Tuning an antibody against a bacterial DNA repair methyltransferase

An arginine in a loop of methylated-DNA--protein-cysteine methyltransferase from Gammaproteobacteria forms a salt bridge with the antibody Fv studied here, within a site built from loops and helices. All structures and changes in binding below are computed predictions, not experimental observations.

Target sequence: MSNSSQHKEAIYLALMTIPAGKVVTYGELARLAGLPGAARLAGTLMAGLSENTALPWHRVINAQGRISLPENSPARNMQQTRLEAEGVIFERGKINLRIYSYNAEPTRSNTHKK

Starting Fv: VH: QVQLQESGPGLVKPSETLSLTCTVSGFSVNNGLWHWVRQAPGKGLEWLGVILGDIVSNYNTPFTSRLTISVDTSKNQFSLKLSSVTAADTAVYYCAREDYDYLDHWGQGTLVTVSS VL: EIVLTQSPDFQSVTPKEKVTITCRASQSVDSNLHWYQQKPDQSPKLLIKHASTLVSGIPSRFSGSGSGTDFTLTINSLEAEDAATYYCQQWYLGLSTFGQGTKLEIK

Predicted starting complex, target first:
Amino acid sequence: MSNSSQHKEAIYLALMTIPAGKVVTYGELARLAGLPGAARLAGTLMAGLSENTALPWHRVINAQGRISLPENSPARNMQQTRLEAEGVIFERGKINLRIYSYNAEPTRSNTHKK
Amino acid sequence: QVQLQESGPGLVKPSETLSLTCTVSGFSVNNGLWHWVRQAPGKGLEWLGVILGDIVSNYNTPFTSRLTISVDTSKNQFSLKLSSVTAADTAVYYCAREDYDYLDHWGQGTLVTVSS
Amino acid sequence: EIVLTQSPDFQSVTPKEKVTITCRASQSVDSNLHWYQQKPDQSPKLLIKHASTLVSGIPSRFSGSGSGTDFTLTINSLEAEDAATYYCQQWYLGLSTFGQGTKLEIK
Repeated sequence: MSNSSQHKEAIYLALMTIPAGKVVTYGELARLAGLPGAARLAGTLMAGLSENTALPWHRVINAQGRISLPENSPARNMQQTRLEAEGVIFERGKINLRIYSYNAEPTRSNTHKK
Repeated sequence: QVQLQESGPGLVKPSETLSLTCTVSGFSVNNGLWHWVRQAPGKGLEWLGVILGDIVSNYNTPFTSRLTISVDTSKNQFSLKLSSVTAADTAVYYCAREDYDYLDHWGQGTLVTVSS
Repeated sequence: EIVLTQSPDFQSVTPKEKVTITCRASQSVDSNLHWYQQKPDQSPKLLIKHASTLVSGIPSRFSGSGSGTDFTLTINSLEAEDAATYYCQQWYLGLSTFGQGTKLEIK
């Protein structure tokens, strides 16, 4: 058994559930995954995603309401473009978390026992 | 251009396992969110579940005990197995790809009849 | 579970008239509501995503509106080819559901 593998799956399942027009912080992603306090793990797992992933990684931002990716990187521009297409408004590079934050119960998998 | 095609037996006996495969072309199965949706004759669409590559899956609540969705990377396919079928499982089965919350590509569907 | 209830179940319509179909969610889905068209013996086809965004290649006579729990699909100046069954679909709380469908037939 690997706790790292179970935590990875939980973070990815939670990421899959975040809907268009909403965002979460890295800490909120960890909470949704049932791993409160694991914001650094969530950030590491986001950085490790394939460029071609179908997971909505663009819906994850930092606690300040900002995109964490380097300014002018292709990935940063893609993230902002996708969020704007989903109706998220940036003001001076910041997203109003009171409007756009997704608040839900921690995610549970509806799969067979593993 | 992404294309999906369902295949599998059109007739399954009660209590047995329904098994279908969706062949994906124009896109790597490991990079997509792949869904199964079914439609009983004359009825509406029913979402069954989703899988992300071979990493995670999530199933509609009534099916959690009977449904398995899996991926075969070498064949660029994903599959559905539904155990202990009854006549209520007779339906057209569709595979579909998700583009962030909606299903933008669908297979043509395949009818599976559960009958003795 | 979020239940989507469409109205009406069935409607007989006259070409060139305006048609309105509604979808009500049992709890808010924000704008995460999508509309599909299904013609007889065909796969569903996405028409409108995120409540109101028209999919490329779909005729402009189709439009969508709403947020939260109440959503509307509108067909302006109905054409004969629009005879089909229409479904709303949501993706919220990690599970998806479809409305029961609205069948449109031409008078």

Numbering is sequential along each chain, not by an antibody scheme. Each step mutates the running best, initially the starting Fv, and is compared with it.

Step 1 combines heavy-chain I55Y, N58S and Y59Q in CDR-H2, and predicted binding is reduced. The original residues touch target Y12, L13 and N110 to H112. The variant cannot be placed reliably, so the cause is unclear, and the starting Fv stays.

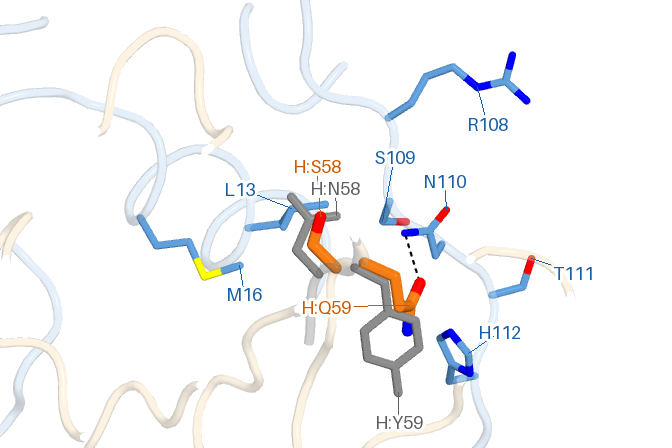
Heavy-chain N58S and Y59Q near target L13 and N110 to H112, with old side chains gray, new ones orange and target residues blue. The close-ups each come from a single predicted structure, whose polar contacts are dashed; a bond that most other predictions lack is treated as absent in the text.

Step 2, light-chain W91K in CDR-L3, is predicted to improve binding greatly. The tryptophan only grazes target M16 and P19, whereas the lysine hydrogen-bonds to the M16 backbone. A slender, flexible donor probably reaches this carbonyl where a bulky ring cannot. Heavy-chain N31 and L52 also gain contacts with target S50 and Y12, respectively. This becomes the running best.

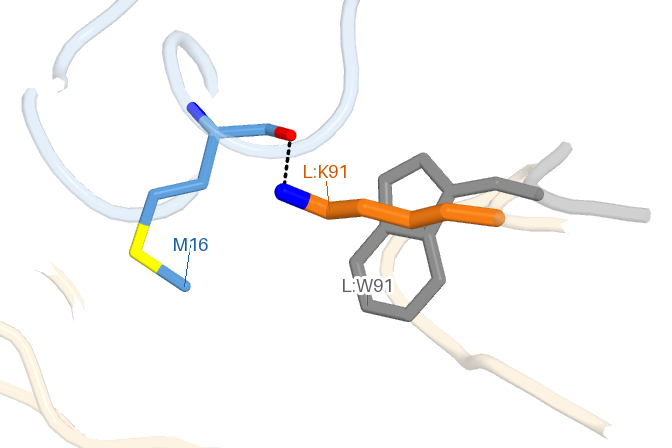
Light-chain W91K beside target M16.

Step 3 brings heavy-chain I55L and Y59H with light-chain L93G, and computed binding goes up. The new leucine still rests on target Y12, while the histidine adds packing against target N110. The glycine lightly touches target P19, and neighbouring light-chain Y92 settles against target Y102, perhaps because it has more room. All three mutations are carried forward.

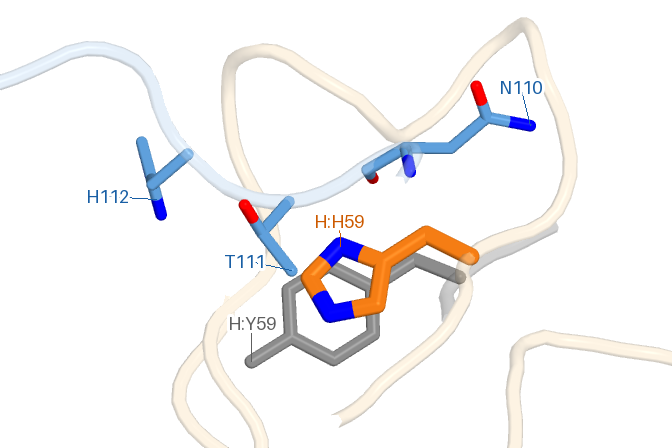
Heavy-chain Y59H beside target N110, T111 and H112.

Step 4, heavy-chain N31P, L33R and L55I, is predicted to be strongly deleterious. In CDR-H1, proline, which has no amide hydrogen, loses the backbone hydrogen bond with target A54. Arginine gives up leucine's nonpolar packing against target M16 and A54. Either could explain the decline, while the isoleucine keeps contact with target Y12. None is kept.

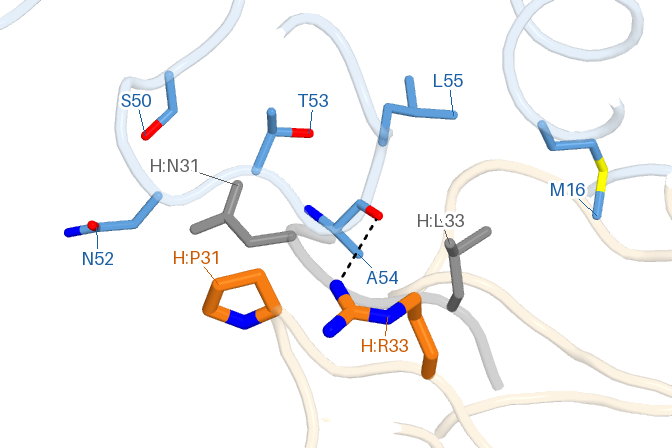
Heavy-chain N31P and L33R near target M16, N52 and A54.

Step 5 joins heavy-chain N58H to light-chain D30W and N32Y, and computed binding drops sharply. The replaced asparagines hydrogen-bond to the target backbone, the heavy-chain one at N110 and the light-chain one at A20. Larger rings may not fit there, but no dependable structure is available to show this, and the set is discarded.

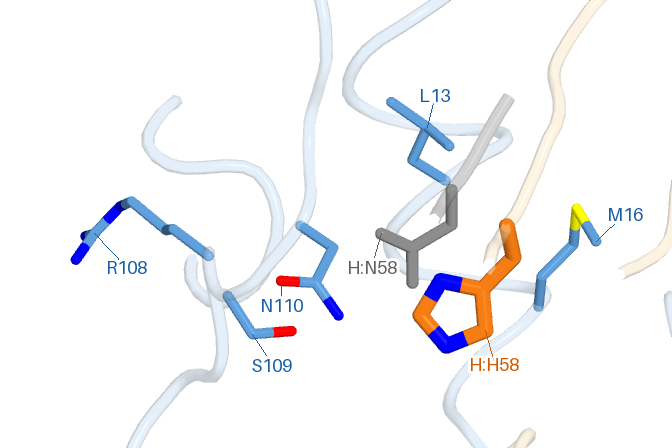
Heavy-chain N58H near target L13, M16 and N110.

Step 6 makes heavy-chain S57D, E98R and Y100S, leaving predicted binding essentially unchanged. In CDR-H3, the tyrosine's contacts with target A54, P56, H58 and R82 give way to a serine hydrogen bond with target R59. The new arginine bonds to the target M16 backbone, and the aspartate keeps a backbone bond to target S109. Polar gains may offset lost packing. The running best stays.

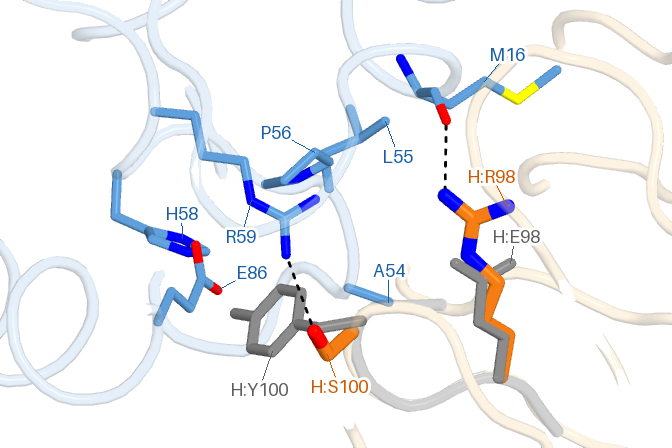
Heavy-chain Y100S and E98R near target M16, P56, H58 and R59.

Step 7, heavy-chain G32A in CDR-H1, is predicted to be neutral. Both residues only brush target A54. Some contacts elsewhere lapse, including the backbone bond from heavy-chain N31 to that alanine, which suggests they are dispensable. The mutation is not adopted.

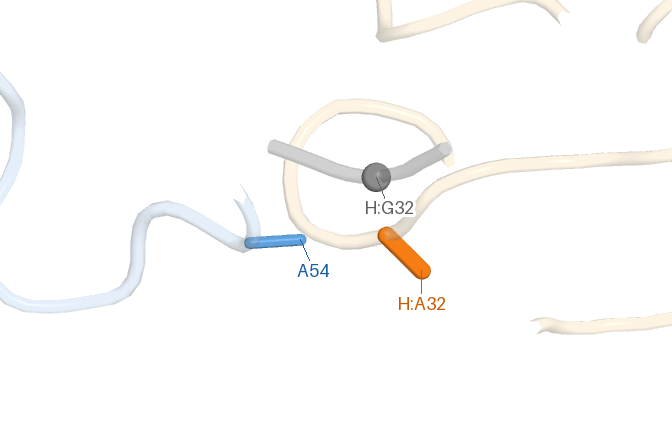
Heavy-chain G32A beside target A54.

Step 8 introduces heavy-chain L33I and H59Y with light-chain L95K, and is predicted to impair binding. The isoleucine keeps target A54 but loses M16, the tyrosine loses the histidine's hold on target N110 and T111, and the lysine finds no lasting partner. The blame cannot be divided, and all are dropped.

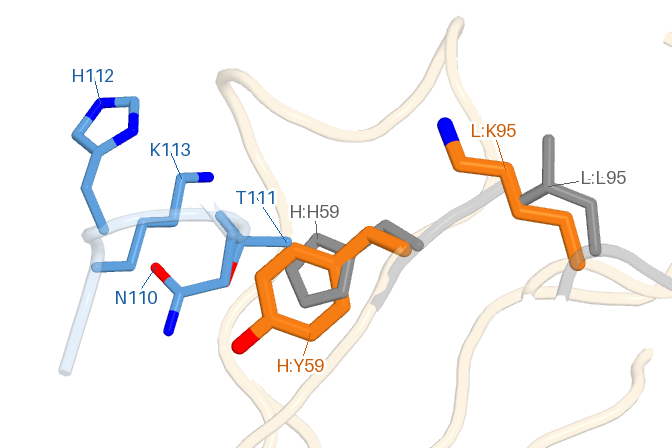
Heavy-chain H59Y and light-chain L95K near target N110 to K113.

With heavy-chain G32A and D101G plus light-chain N32H in step 9, predicted binding is greatly reduced. In the running best, the aspartate forms the salt bridge with target R59, and both it and the asparagine bond to the target A20 backbone. Glycine has no side chain for either job, a plausible cause, though this rejected variant has no reliable pose.

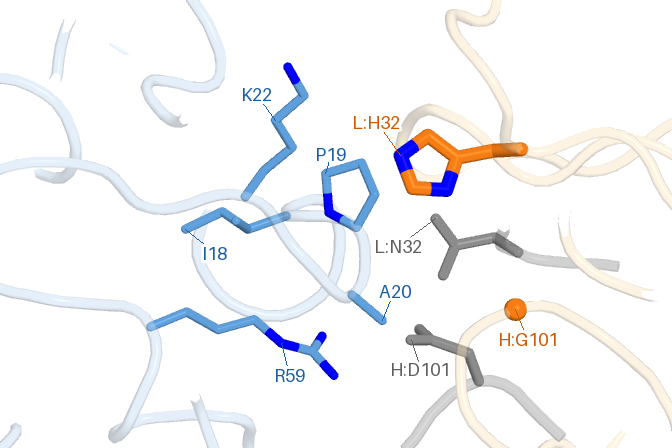
Light-chain N32H and heavy-chain D101G near target P19, A20 and R59.

Step 10 tries heavy-chain H59Y and D101S with light-chain G93L, and computed binding goes down steeply. Serine lacks the charge that pairs with target R59. However, the complex is too uncertain to inspect and the other mutations may contribute. The running best is retained.

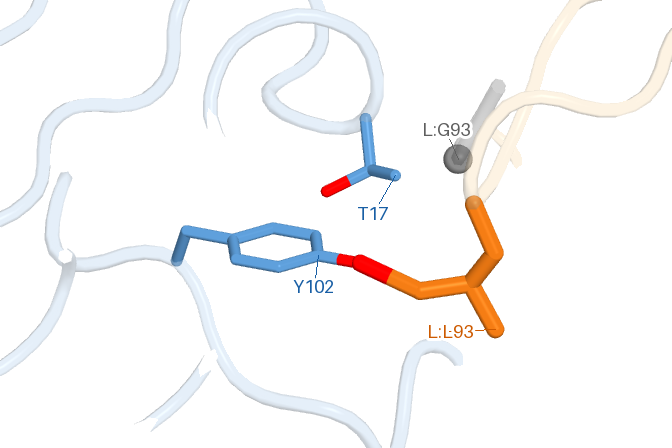
Light-chain G93L near target T17 and Y102.

Step 11, light-chain G93L alone, is predicted to be deleterious. Leucine only skims target T17 and Y102, as glycine does, and loses the light touch on target P19. Its bulk apparently buys nothing, which suggests that glycine contributes to the gain in step 3. Glycine stays.

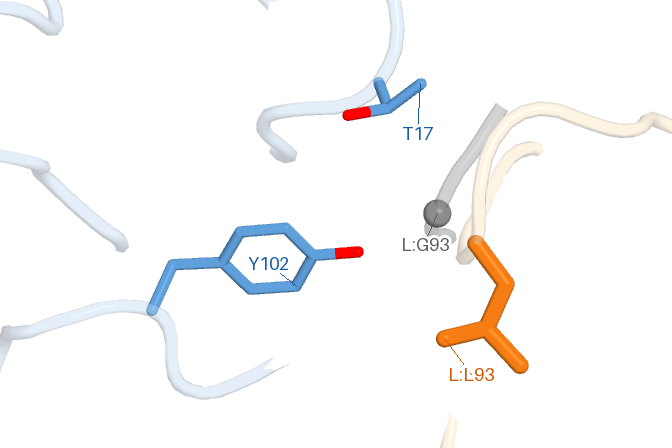
Light-chain G93L with target T17 and Y102.

After heavy-chain V56A in step 12, predicted binding is about the same. Valine lies against target Y12 and L13, while alanine reaches only Y12, so the L13 contact seems to matter little. Valine is retained.

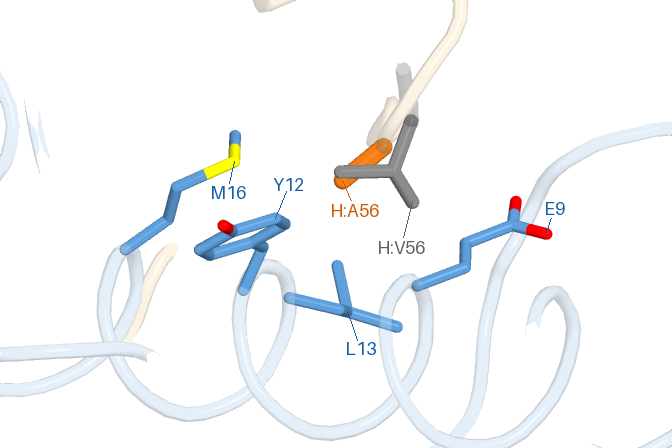
Heavy-chain V56A near target E9, Y12, L13 and M16.

Step 13, light-chain D30G in CDR-L1, is predicted to impair binding. The aspartate's glancing contact with target K22 disappears, and light-chain N32 and H50 lose interactions with target A20. Charge attraction may matter here, or glycine may loosen the loop. The mutation is set aside.

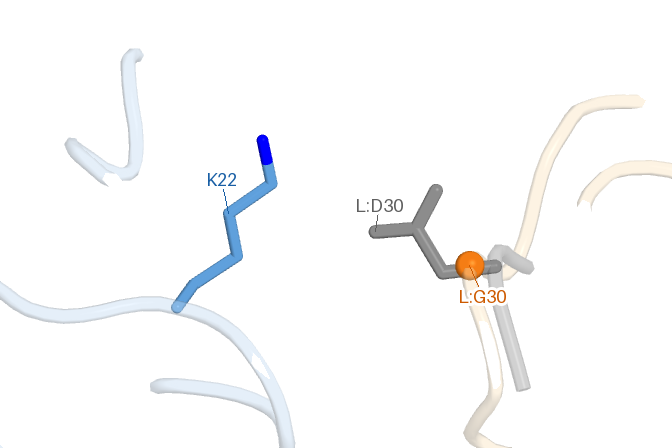
Light-chain D30G beside target K22.

Step 14 combines heavy-chain L52Y and L55Q with light-chain G93S, and predicted binding is improved. The tyrosine gives up target M16 but keeps target Y12 and L55 and adds a hydrogen bond to target T53. A ring bearing a hydroxyl plausibly suits this partly polar patch, although its effect is not isolated. The glutamine still lies against target Y12, and the serine makes only faint contacts. The trio enters the running best.

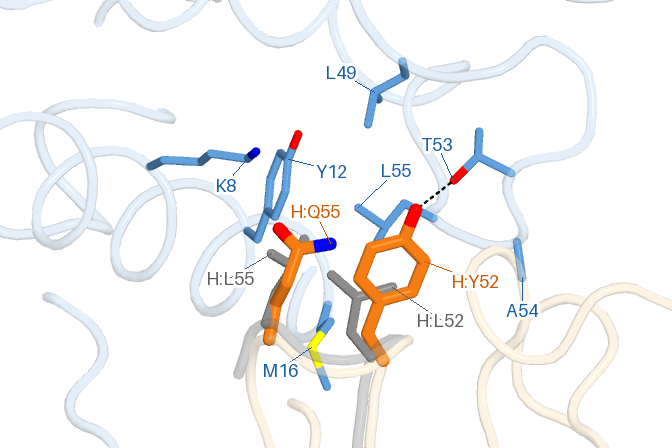
Heavy-chain L52Y and L55Q near target Y12, M16, T53 and L55.

Step 15, heavy-chain Q55I with light-chain L95V and S96A, is predicted to be neutral. Isoleucine meets target Y12 as glutamine does, suggesting that either can offer the ring enough surface. Neither light-chain position steadily engages the target before or after. Nothing is carried forward.

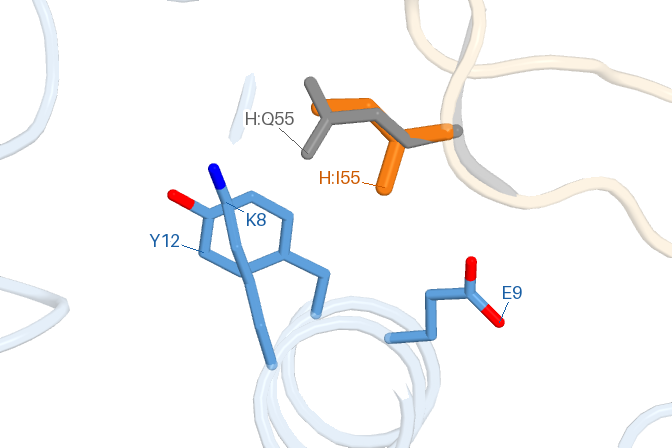
Heavy-chain Q55I near target K8, E9 and Y12.

Step 16 applies heavy-chain Q55L with light-chain N32H and S93G, and computed binding falls markedly. Histidine still touches target A20 but loses the hydrogen bond to its backbone. The leucine and glycine both come from an earlier running best and resume their contacts, so the histidine is the likeliest cause. The set is dropped.

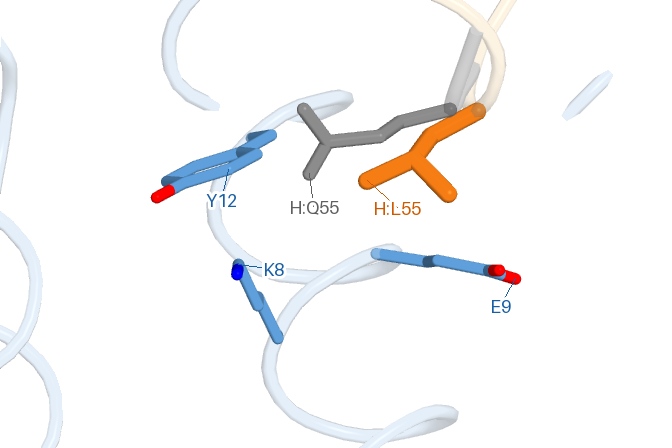
Heavy-chain Q55L near target K8, E9 and Y12.

Step 17, heavy-chain N58H with light-chain N32Y and G94M, is predicted to impair binding severely. The antibody shifts: the tyrosine leaves target A20 for R31, the histidine meets target L13, and the methionine lies along target L13, A14 and T17. Heavy-chain contacts with target Y12, A54 and P56 are lost, and the new ones apparently fail to compensate. The running best stands.

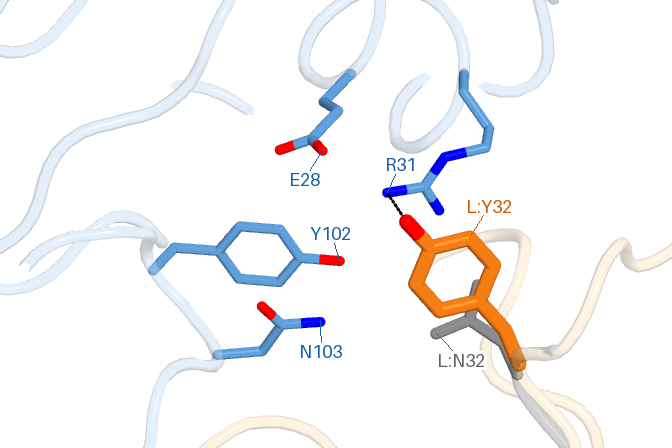
Light-chain N32Y near target E28, R31 and Y102, with the old antibody laid onto the new pose.

With heavy-chain L33Y in step 18, predicted binding is greatly reduced. Leucine fits against target M16 and A54, where a larger, rigid ring may be crowded, though the variant yields no trustworthy structure to confirm it. Leucine stays.

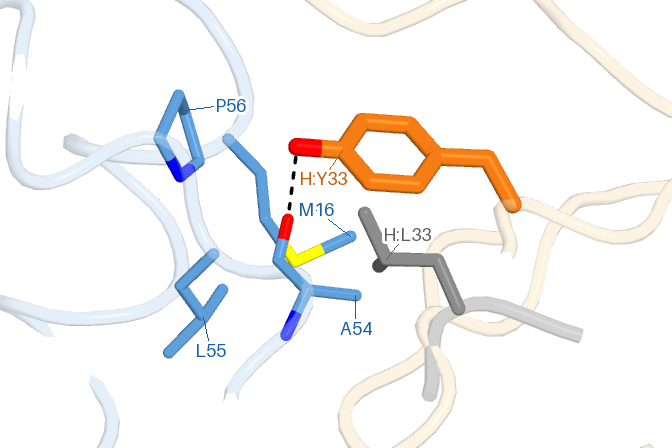
Heavy-chain L33Y near target M16, A54, L55 and P56.

The best design overall comes from step 14 and carries heavy-chain L52Y, I55Q and Y59H with light-chain W91K and L93S. Its predicted binding is far better than that of the starting Fv, and its interface is modelled with confidence.

Final Fv: VH: QVQLQESGPGLVKPSETLSLTCTVSGFSVNNGLWHWVRQAPGKGLEWLGVIYGDQVSNHNTPFTSRLTISVDTSKNQFSLKLSSVTAADTAVYYCAREDYDYLDHWGQGTLVTVSS VL: EIVLTQSPDFQSVTPKEKVTITCRASQSVDSNLHWYQQKPDQSPKLLIKHASTLVSGIPSRFSGSGSGTDFTLTINSLEAEDAATYYCQQKYSGLSTFGQGTKLEIK

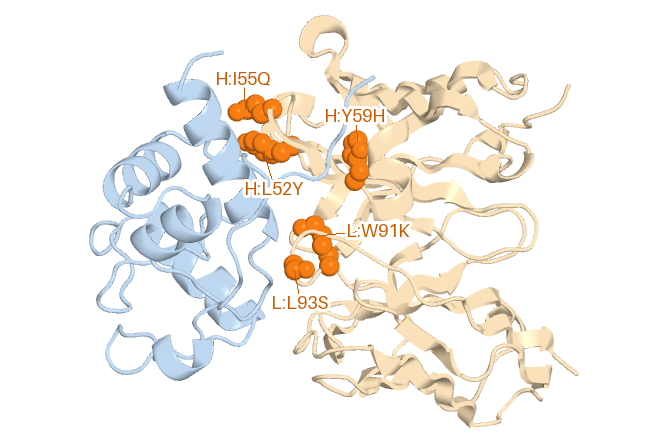
The final complex, with the target pale blue, the antibody pale orange and side chains that differ from the start as orange spheres.

Against this target, the predictions favor polar side chains that reach exposed backbone: light-chain K91 for target M16, the clearest single gain, and light-chain N32 and heavy-chain D101 for target A20, though those two are changed only in combinations. They also favor acids facing basic residues, since in the final model heavy-chain D101 pairs with target R59 and light-chain D30 with target K22.

For packing, they favor leucine at heavy-chain 33 against target M16 and A54 and, less certainly, tyrosine at heavy-chain 52 and histidine at heavy-chain 59. Heavy-chain 55 accepts glutamine or an aliphatic side chain against target Y12, and heavy-chain Y100 can be replaced in at least one combination. Light-chain 93 fares best when small. The changes to avoid are a ring or charge at heavy-chain 33, a ring at light-chain 32, and removal of either salt-bridging aspartate.